The target is a (2Fe-2S) ferredoxin domain-containing protein from Methylobacterium.

Target sequence: MASRSPARRTRNGHPDLAKHEKDTTVRTAKSGYSDIVLVCAKCTKRVGLKKDEIRGRLKREVKRRGLGGMTRVVSTGCLGPCPKRFVAVATSFSLSRNRIVLIDPEGNAEQALDTVYPPARRSE

Starting minibinder sequence: SATREAILAVMAYVIQKVRQLGGGKLTDKQKKRIIDDTTETLVMNGISRFLAKQVAKAFLKAAMEQ

The two are predicted to dock like this:
Amino acid sequence: MASRSPARRTRNGHPDLAKHEKDTTVRTAKSGYSDIVLVCAKCTKRVGLKKDEIRGRLKREVKRRGLGGMTRVVSTGCLGPCPKRFVAVATSFSLSRNRIVLIDPEGNAEQALDTVYPPARRSE
Amino acid sequence: SATREAILAVMAYVIQKVRQLGGGKLTDKQKKRIIDDTTETLVMNGISRFLAKQVAKAFLKAAMEQ
Repeated sequence: MASRSPARRTRNGHPDLAKHEKDTTVRTAKSGYSDIVLVCAKCTKRVGLKKDEIRGRLKREVKRRGLGGMTRVVSTGCLGPCPKRFVAVATSFSLSRNRIVLIDPEGNAEQALDTVYPPARRSE
Repeated sequence: SATREAILAVMAYVIQKVRQLGGGKLTDKQKKRIIDDTTETLVMNGISRFLAKQVAKAFLKAAMEQ
């Protein structure tokens, strides 16, 4: 009897499909990133902030949460929607849903990153 | 629809392509080619063409700053 039982589930279970979809994420993590956060610099300026202010807040909070080595925050041009009171942000998650995240510029860094990466909801 | 993993694979491709071409000193023709190819790949994954182009430019900018 061979001791190959653990690998059997990769063949029989649907984890193979989920794992294959996740293999793309693993590949990008080997290139140094598990996500990218794109921050509209034009929106940032439009709400009266220095062009790098929102990027800086998000970057500091990413580092504070221990995510700094795997998440890159980058300023970009217009992402499409440019509402007057919010800053447009995109991530791999929002892009996969063809959506743009809107950050309240008057909130703090924790609130901003929670808007981008909502905490997992748990029944308390 | 696009998956998060597909989008991150596109980003990894842009980073590798820039590195292959010698880093952050790309000709305008090379930049346009990368942006166009990346945009089309993102569109094929269900991202609107306008947003795909902006994302492609951002990926290139990030890769060149490495």

Every structure and binding verdict here comes from computation, not from experiment.

The first candidate places alanine in place of Glu5 and leucine in place of Ala9, both in the binder's first helix. Glu5 has no stable partner, and Ala9 only grazes target Thr28. The predicted effect on binding is neutral, and the starting design remains the template, the best design so far. Neither new residue keeps a contact, which probably explains the tie, although binder Thr3 now meets target Ser96.

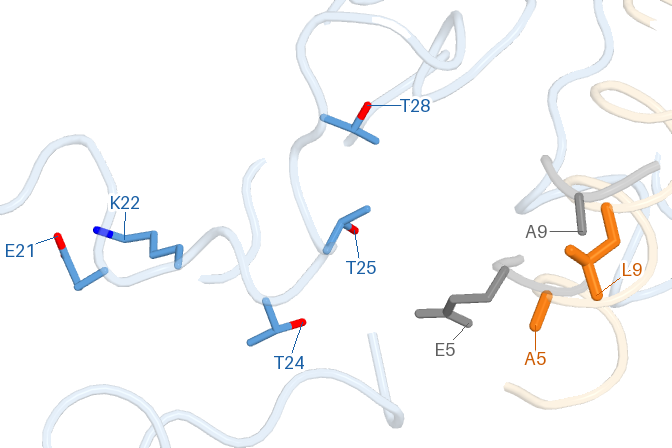
Alanine in place of Glu5 and leucine in place of Ala9, with old side chains gray, new ones orange and target residues, including Thr25 and Thr28, blue. Throughout, dashed lines are the polar contacts of just the one model drawn; some don't hold up in repeat predictions, and the text doesn't count them.

Serine in place of Gln66 alters the binder's C-terminal residue, which hydrogen-bonds to target Tyr33 and rests against target Arg72. The predicted affinity class is unaltered, and the swap is dropped. Ser66 merely brushes Arg72, and the backbone of binder Ala62 loses its hydrogen bond to that residue. These terminal bonds appear to contribute little.

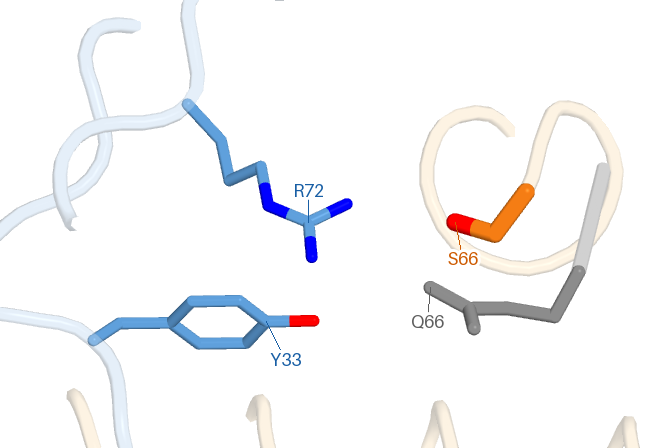
Serine in place of Gln66, with target Tyr33 and Arg72.

Histidine in place of Phe59 changes a third-helix residue that lies against target Ile36 and Leu38. Against the template, it likely loses on binding, so phenylalanine stays. His59 keeps only Ile36, and binder Ala58 also parts from Leu38. A polar ring is probably a poor match for these aliphatic strand residues.

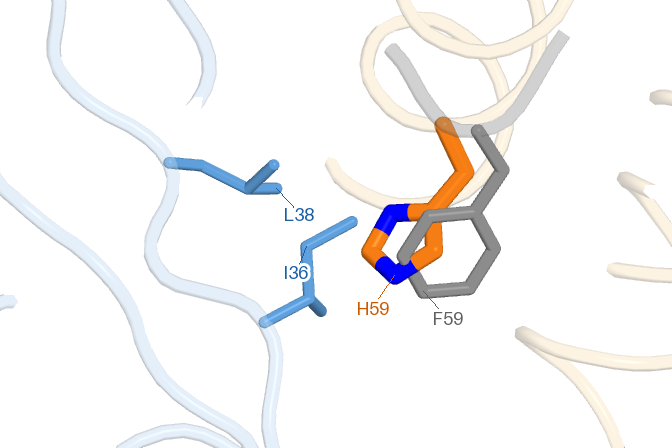
Histidine in place of Phe59, with target Ile36 and Leu38.

Methionine in place of Val10 comes with glutamate in place of Ile15, both in the first helix. Val10 has no lasting contact, while Ile15 leans on target Tyr33. This variant is a stronger predicted binder and becomes the template. The binder shifts, Glu15 lightly touches target Ser31, Met10 finds no stable partner, and binder Thr3 gains target Ser96. A polar residue may suit the edge of this target loop, but neither swap can be credited alone.

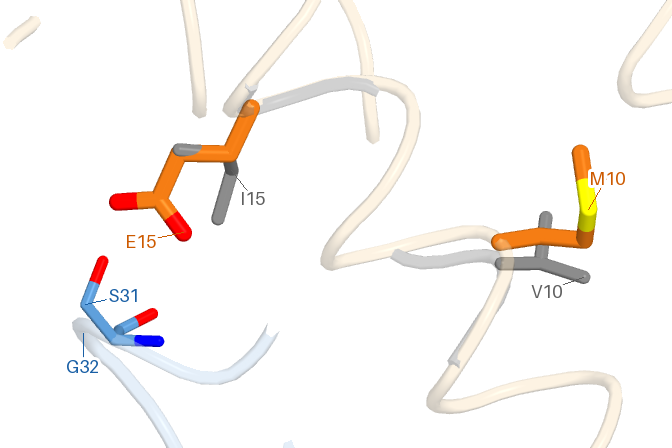
Methionine in place of Val10 and glutamate in place of Ile15, with target Ser31 and Gly32 and the old binder overlaid on the new pose.

The next candidate has threonine in place of Gln16, a first-helix residue without a regular contact, and valine in place of Ala58, which faces target Leu38 from the third helix. Computed affinity decreases relative to the template, and both swaps are discarded. Thr16 remains unengaged, while Val58 reaches target Leu38, Val74 and Thr76. The added contacts may reflect crowding, although an effect of threonine on its helix cannot be excluded.

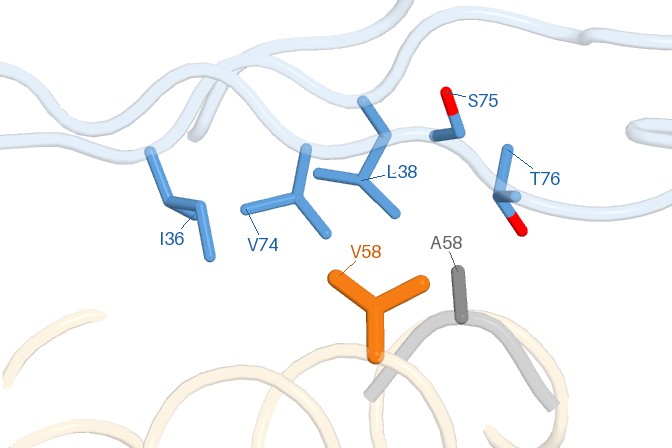
Valine in place of Ala58, with target Leu38, Val74 and Thr76.

Isoleucine in place of Leu8 is paired with isoleucine in place of Ala58. Leu8, in the first helix, contacts target Ser34 and Ser92, and Ala58 contacts target Leu38. According to the prediction, the pair makes the binder far worse at holding the target, and the template stands. No reliable bound arrangement emerges, so new contacts cannot be assigned. Bulk at position 58 is a plausible cause, but either swap could be responsible.

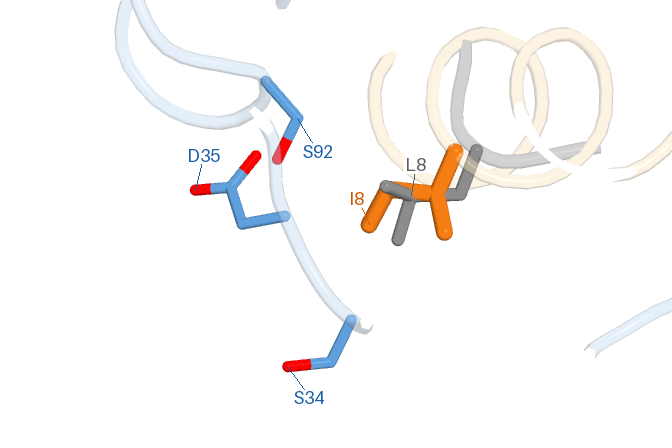
Isoleucine in place of Leu8, overlaid on the earlier design's pose, with target Ser34, Asp35 and Ser92.

Serine in place of Gln54 shortens a third-helix side chain that skims target Thr76, Gly77 and Cys78. The computed call on binding is neutral, and glutamine is retained. The pose shifts and Ser54 hydrogen-bonds to the backbone of Cys78, a bond that seems insufficient by itself to help.

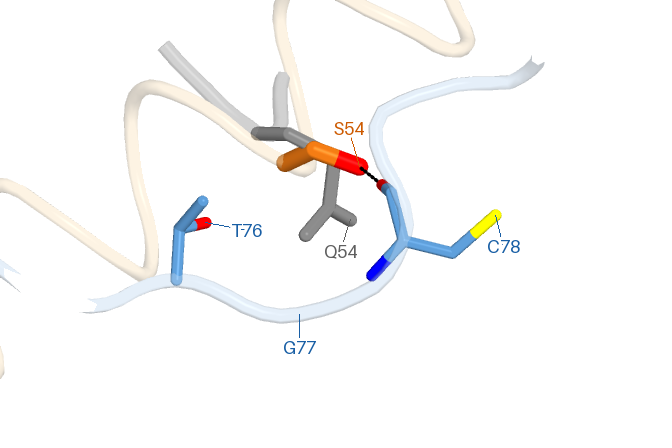
Serine in place of Gln54, with target Thr76, Gly77 and Cys78.

Threonine in place of Gln54 starts from the same light contacts with target Thr76 to Cys78. The predicted affinity class is improved, and this candidate becomes the template. Thr54 bonds to the Cys78 backbone as serine does, but also settles against target Gly77. Its extra methyl group may supply packing or hold the hydroxyl in a useful orientation.

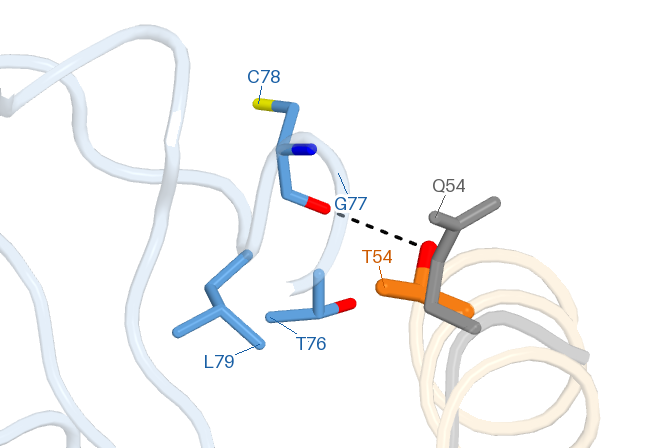
Threonine in place of Gln54, with target Thr76 to Leu79.

Tryptophan in place of Ala58 enlarges a residue now in only light contact with target Leu38, Val74 and Thr76. It likely loses to the template on binding by a wide margin and is rejected. Trp58 lies on target Thr76 and Gly77, and the binder moves. Binder Thr54 loses its hydrogen bond, while binder Phe50 and Leu51 leave target Cys78 and Leu79, respectively. The large ring probably levers the third helix off this loop.

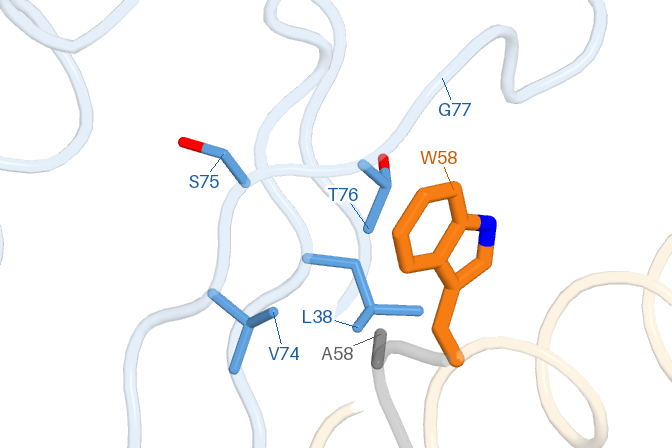
Tryptophan in place of Ala58, with target Leu38 and Val74 to Gly77.

Isoleucine in place of Phe59 removes a ring that, in this template, rests on target Ile36. The variant is predicted to be a far stronger binder and becomes the template. Ile59 itself only grazes Ile36, but in the shifted pose binder Leu8 gains target Tyr33 and binder Met11 gains target Asp35 and Arg72. Binder Ile7, Leu8 and Leu51 give up target Ser96, Ser92 and Leu95, respectively. The benefit may come from a compact, nonpolar, β-branched side chain letting the first helix reseat.

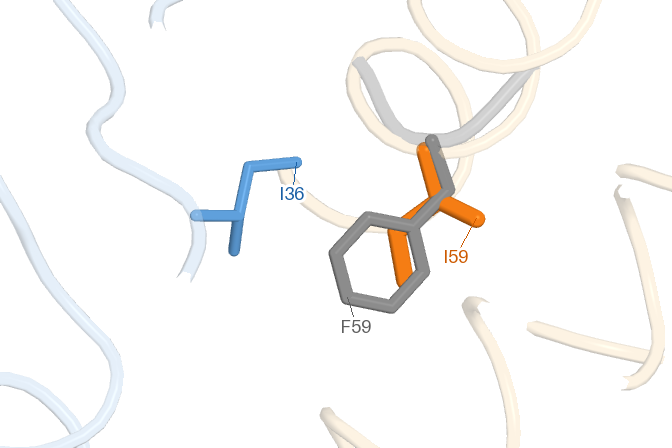
Isoleucine in place of Phe59, with target Ile36 and the old binder overlaid on the new pose.

Valine in place of Lys61 affects a third-helix residue that lies along target Val74 and hydrogen-bonds to the backbone of target Ser75. Modelled affinity is maintained, and the template keeps lysine. Val61 preserves the Val74 contact without the hydrogen bond, suggesting that the bond is dispensable.

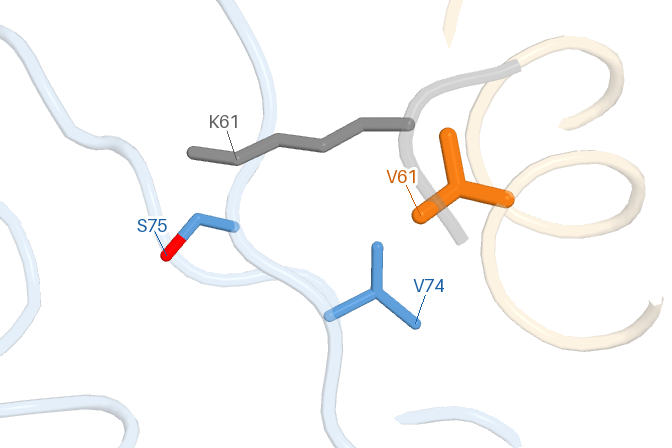
Valine in place of Lys61, with target Val74 and Ser75.

Valine in place of Met10 accompanies tryptophan in place of Met11. Met10 has no stable contact, whereas Met11 sits among target Tyr33, Asp35, Ile36 and Arg72. The prediction has this binder worse at holding the target, so both methionines stay. Val10 brushes target Arg27, and Trp11 keeps all of Met11's partners except Asp35. The pose shifts, and despite some gains elsewhere, binder Leu8 loses Tyr33 and binder Ala58 loses target Leu38 and Val74. A rigid ring may fit less well than flexible methionine, though the two swaps are not separated.

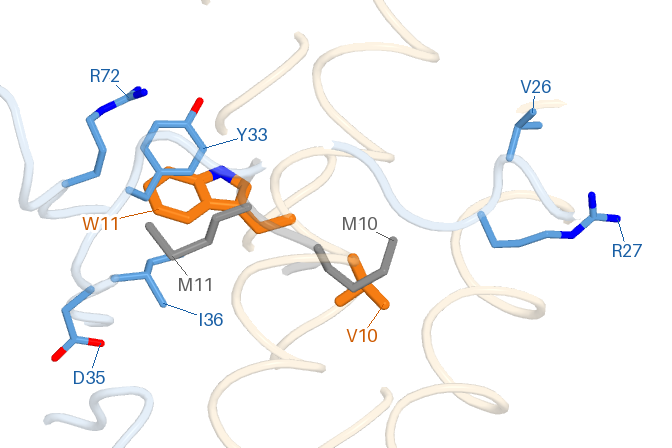
Valine in place of Met10 and tryptophan in place of Met11, with target Arg27, Tyr33, Asp35, Ile36 and Arg72.

Tyrosine in place of Leu8 changes a residue whose partner is now target Tyr33. The predicted effect on binding is unfavorable, and leucine is kept. Tyr8 spans target Tyr33, Ser34 and Asp35 and hydrogen-bonds to target Ser92, while binder Arg4 and Ile59 also gain packing. These richer contacts do not explain the loss.

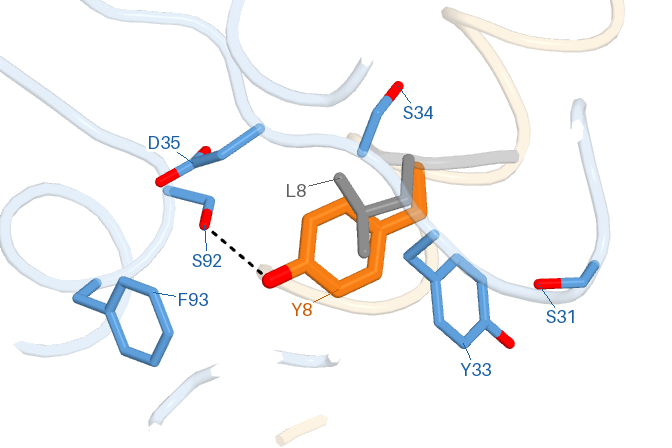
Tyrosine in place of Leu8, with target Tyr33, Ser34, Asp35 and Ser92.

Glutamate in place of Phe50 puts a charge where the third helix meets target Cys78 and Leu79. The computed affinity class is unaltered, and the template is unchanged. Glu50 makes no lasting contact, while binder Leu51 regains target Leu95. Either the ring contributes little or the regained contact offsets its removal.

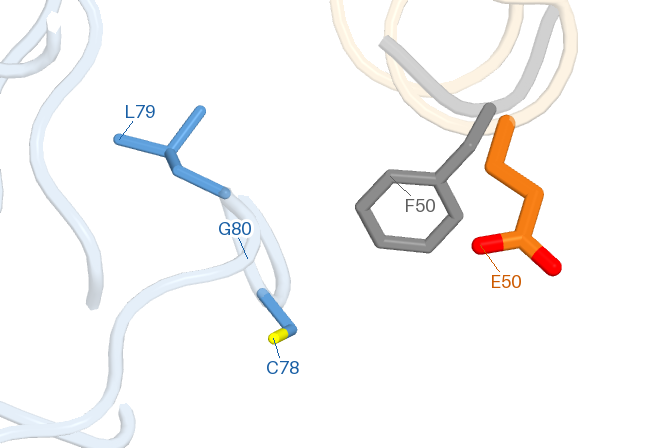
Glutamate in place of Phe50, with target Cys78, Leu79 and Gly80.

Valine in place of Ile7 trims a first-helix side chain that touches Ser92 and Leu95 on a target helix. It likely ties with the template on binding and is not carried forward. Val7 retains only Ser92, so reaching Leu95 from here appears unnecessary.

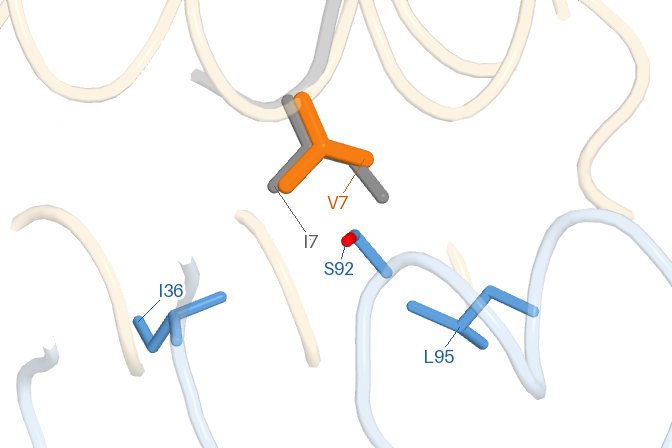
Valine in place of Ile7, with target Ile36, Ser92 and Leu95.

Leucine in place of Ile59 moves the branch point of a side chain that just reaches target Ile36. This variant is a far weaker predicted binder than the template, and isoleucine stays. Leu59 presses more fully on Ile36, but binder Leu8 loses target Tyr33. Since the two residues are isomers, shape probably matters here beyond hydrophobicity alone.

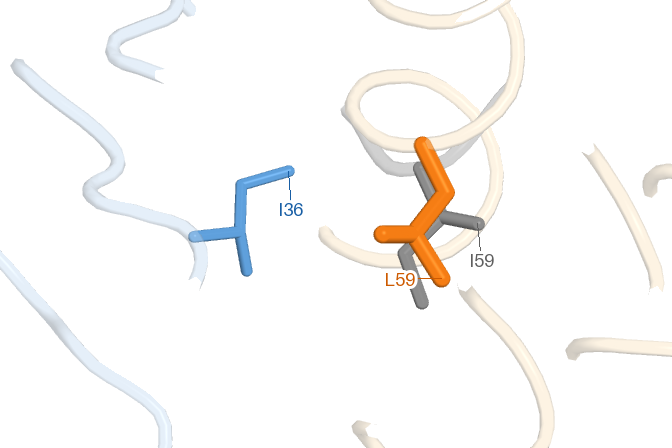
Leucine in place of Ile59, with target Ile36.

The best design overall carries methionine in place of Val10, glutamate in place of Ile15, threonine in place of Gln54 and isoleucine in place of Phe59. It is predicted to bind far better than the start, with a confidently modelled interface.

Final sequence: SATREAILAMMAYVEQKVRQLGGGKLTDKQKKRIIDDTTETLVMNGISRFLAKTVAKAILKAAMEQ

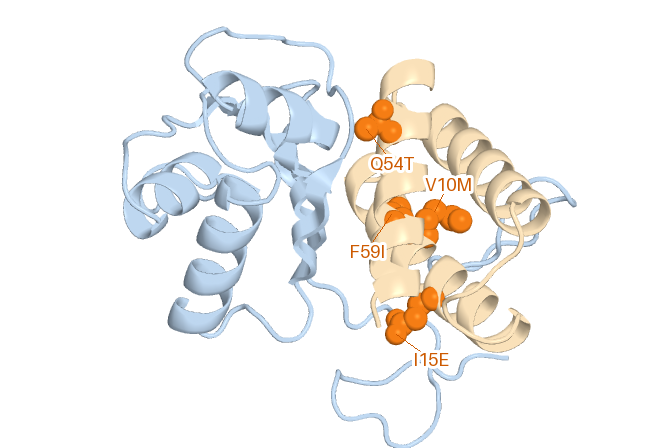
The final complex, with the target pale blue, the binder pale orange and side chains that differ from the start as orange spheres.

The predictions favor a binder that engages this target through two helices. On the first, Arg4 hydrogen-bonds to target Ser92 and the backbone of target Ser34, though it is never varied, and Thr3 and Ile7 meet the target helix. Binder Leu8, Met11 and Ala12 gather around target Tyr33, to which Glu15 hydrogen-bonds in the final model. Leucine is preferred to tyrosine at position 8 and, less certainly, methionine to tryptophan at 11.

On the third helix, nonpolar Leu51, Val55, Ala58 and Ala62 cover target Leu79, Leu95, Leu38, Val74 and Arg72, and Glu65 forms a salt bridge with target Arg55. The predictions favor small alanine at 58, β-branched isoleucine at 59 and threonine at 54, although the threonine's hydrogen bond is not among the final contacts. Binder positions 5, 7, 9, 50, 61 and 66 tolerate the swaps tried. The models argue against larger residues at 58, against histidine, leucine or phenylalanine at 59, and against choosing a side chain simply because it touches more of the target.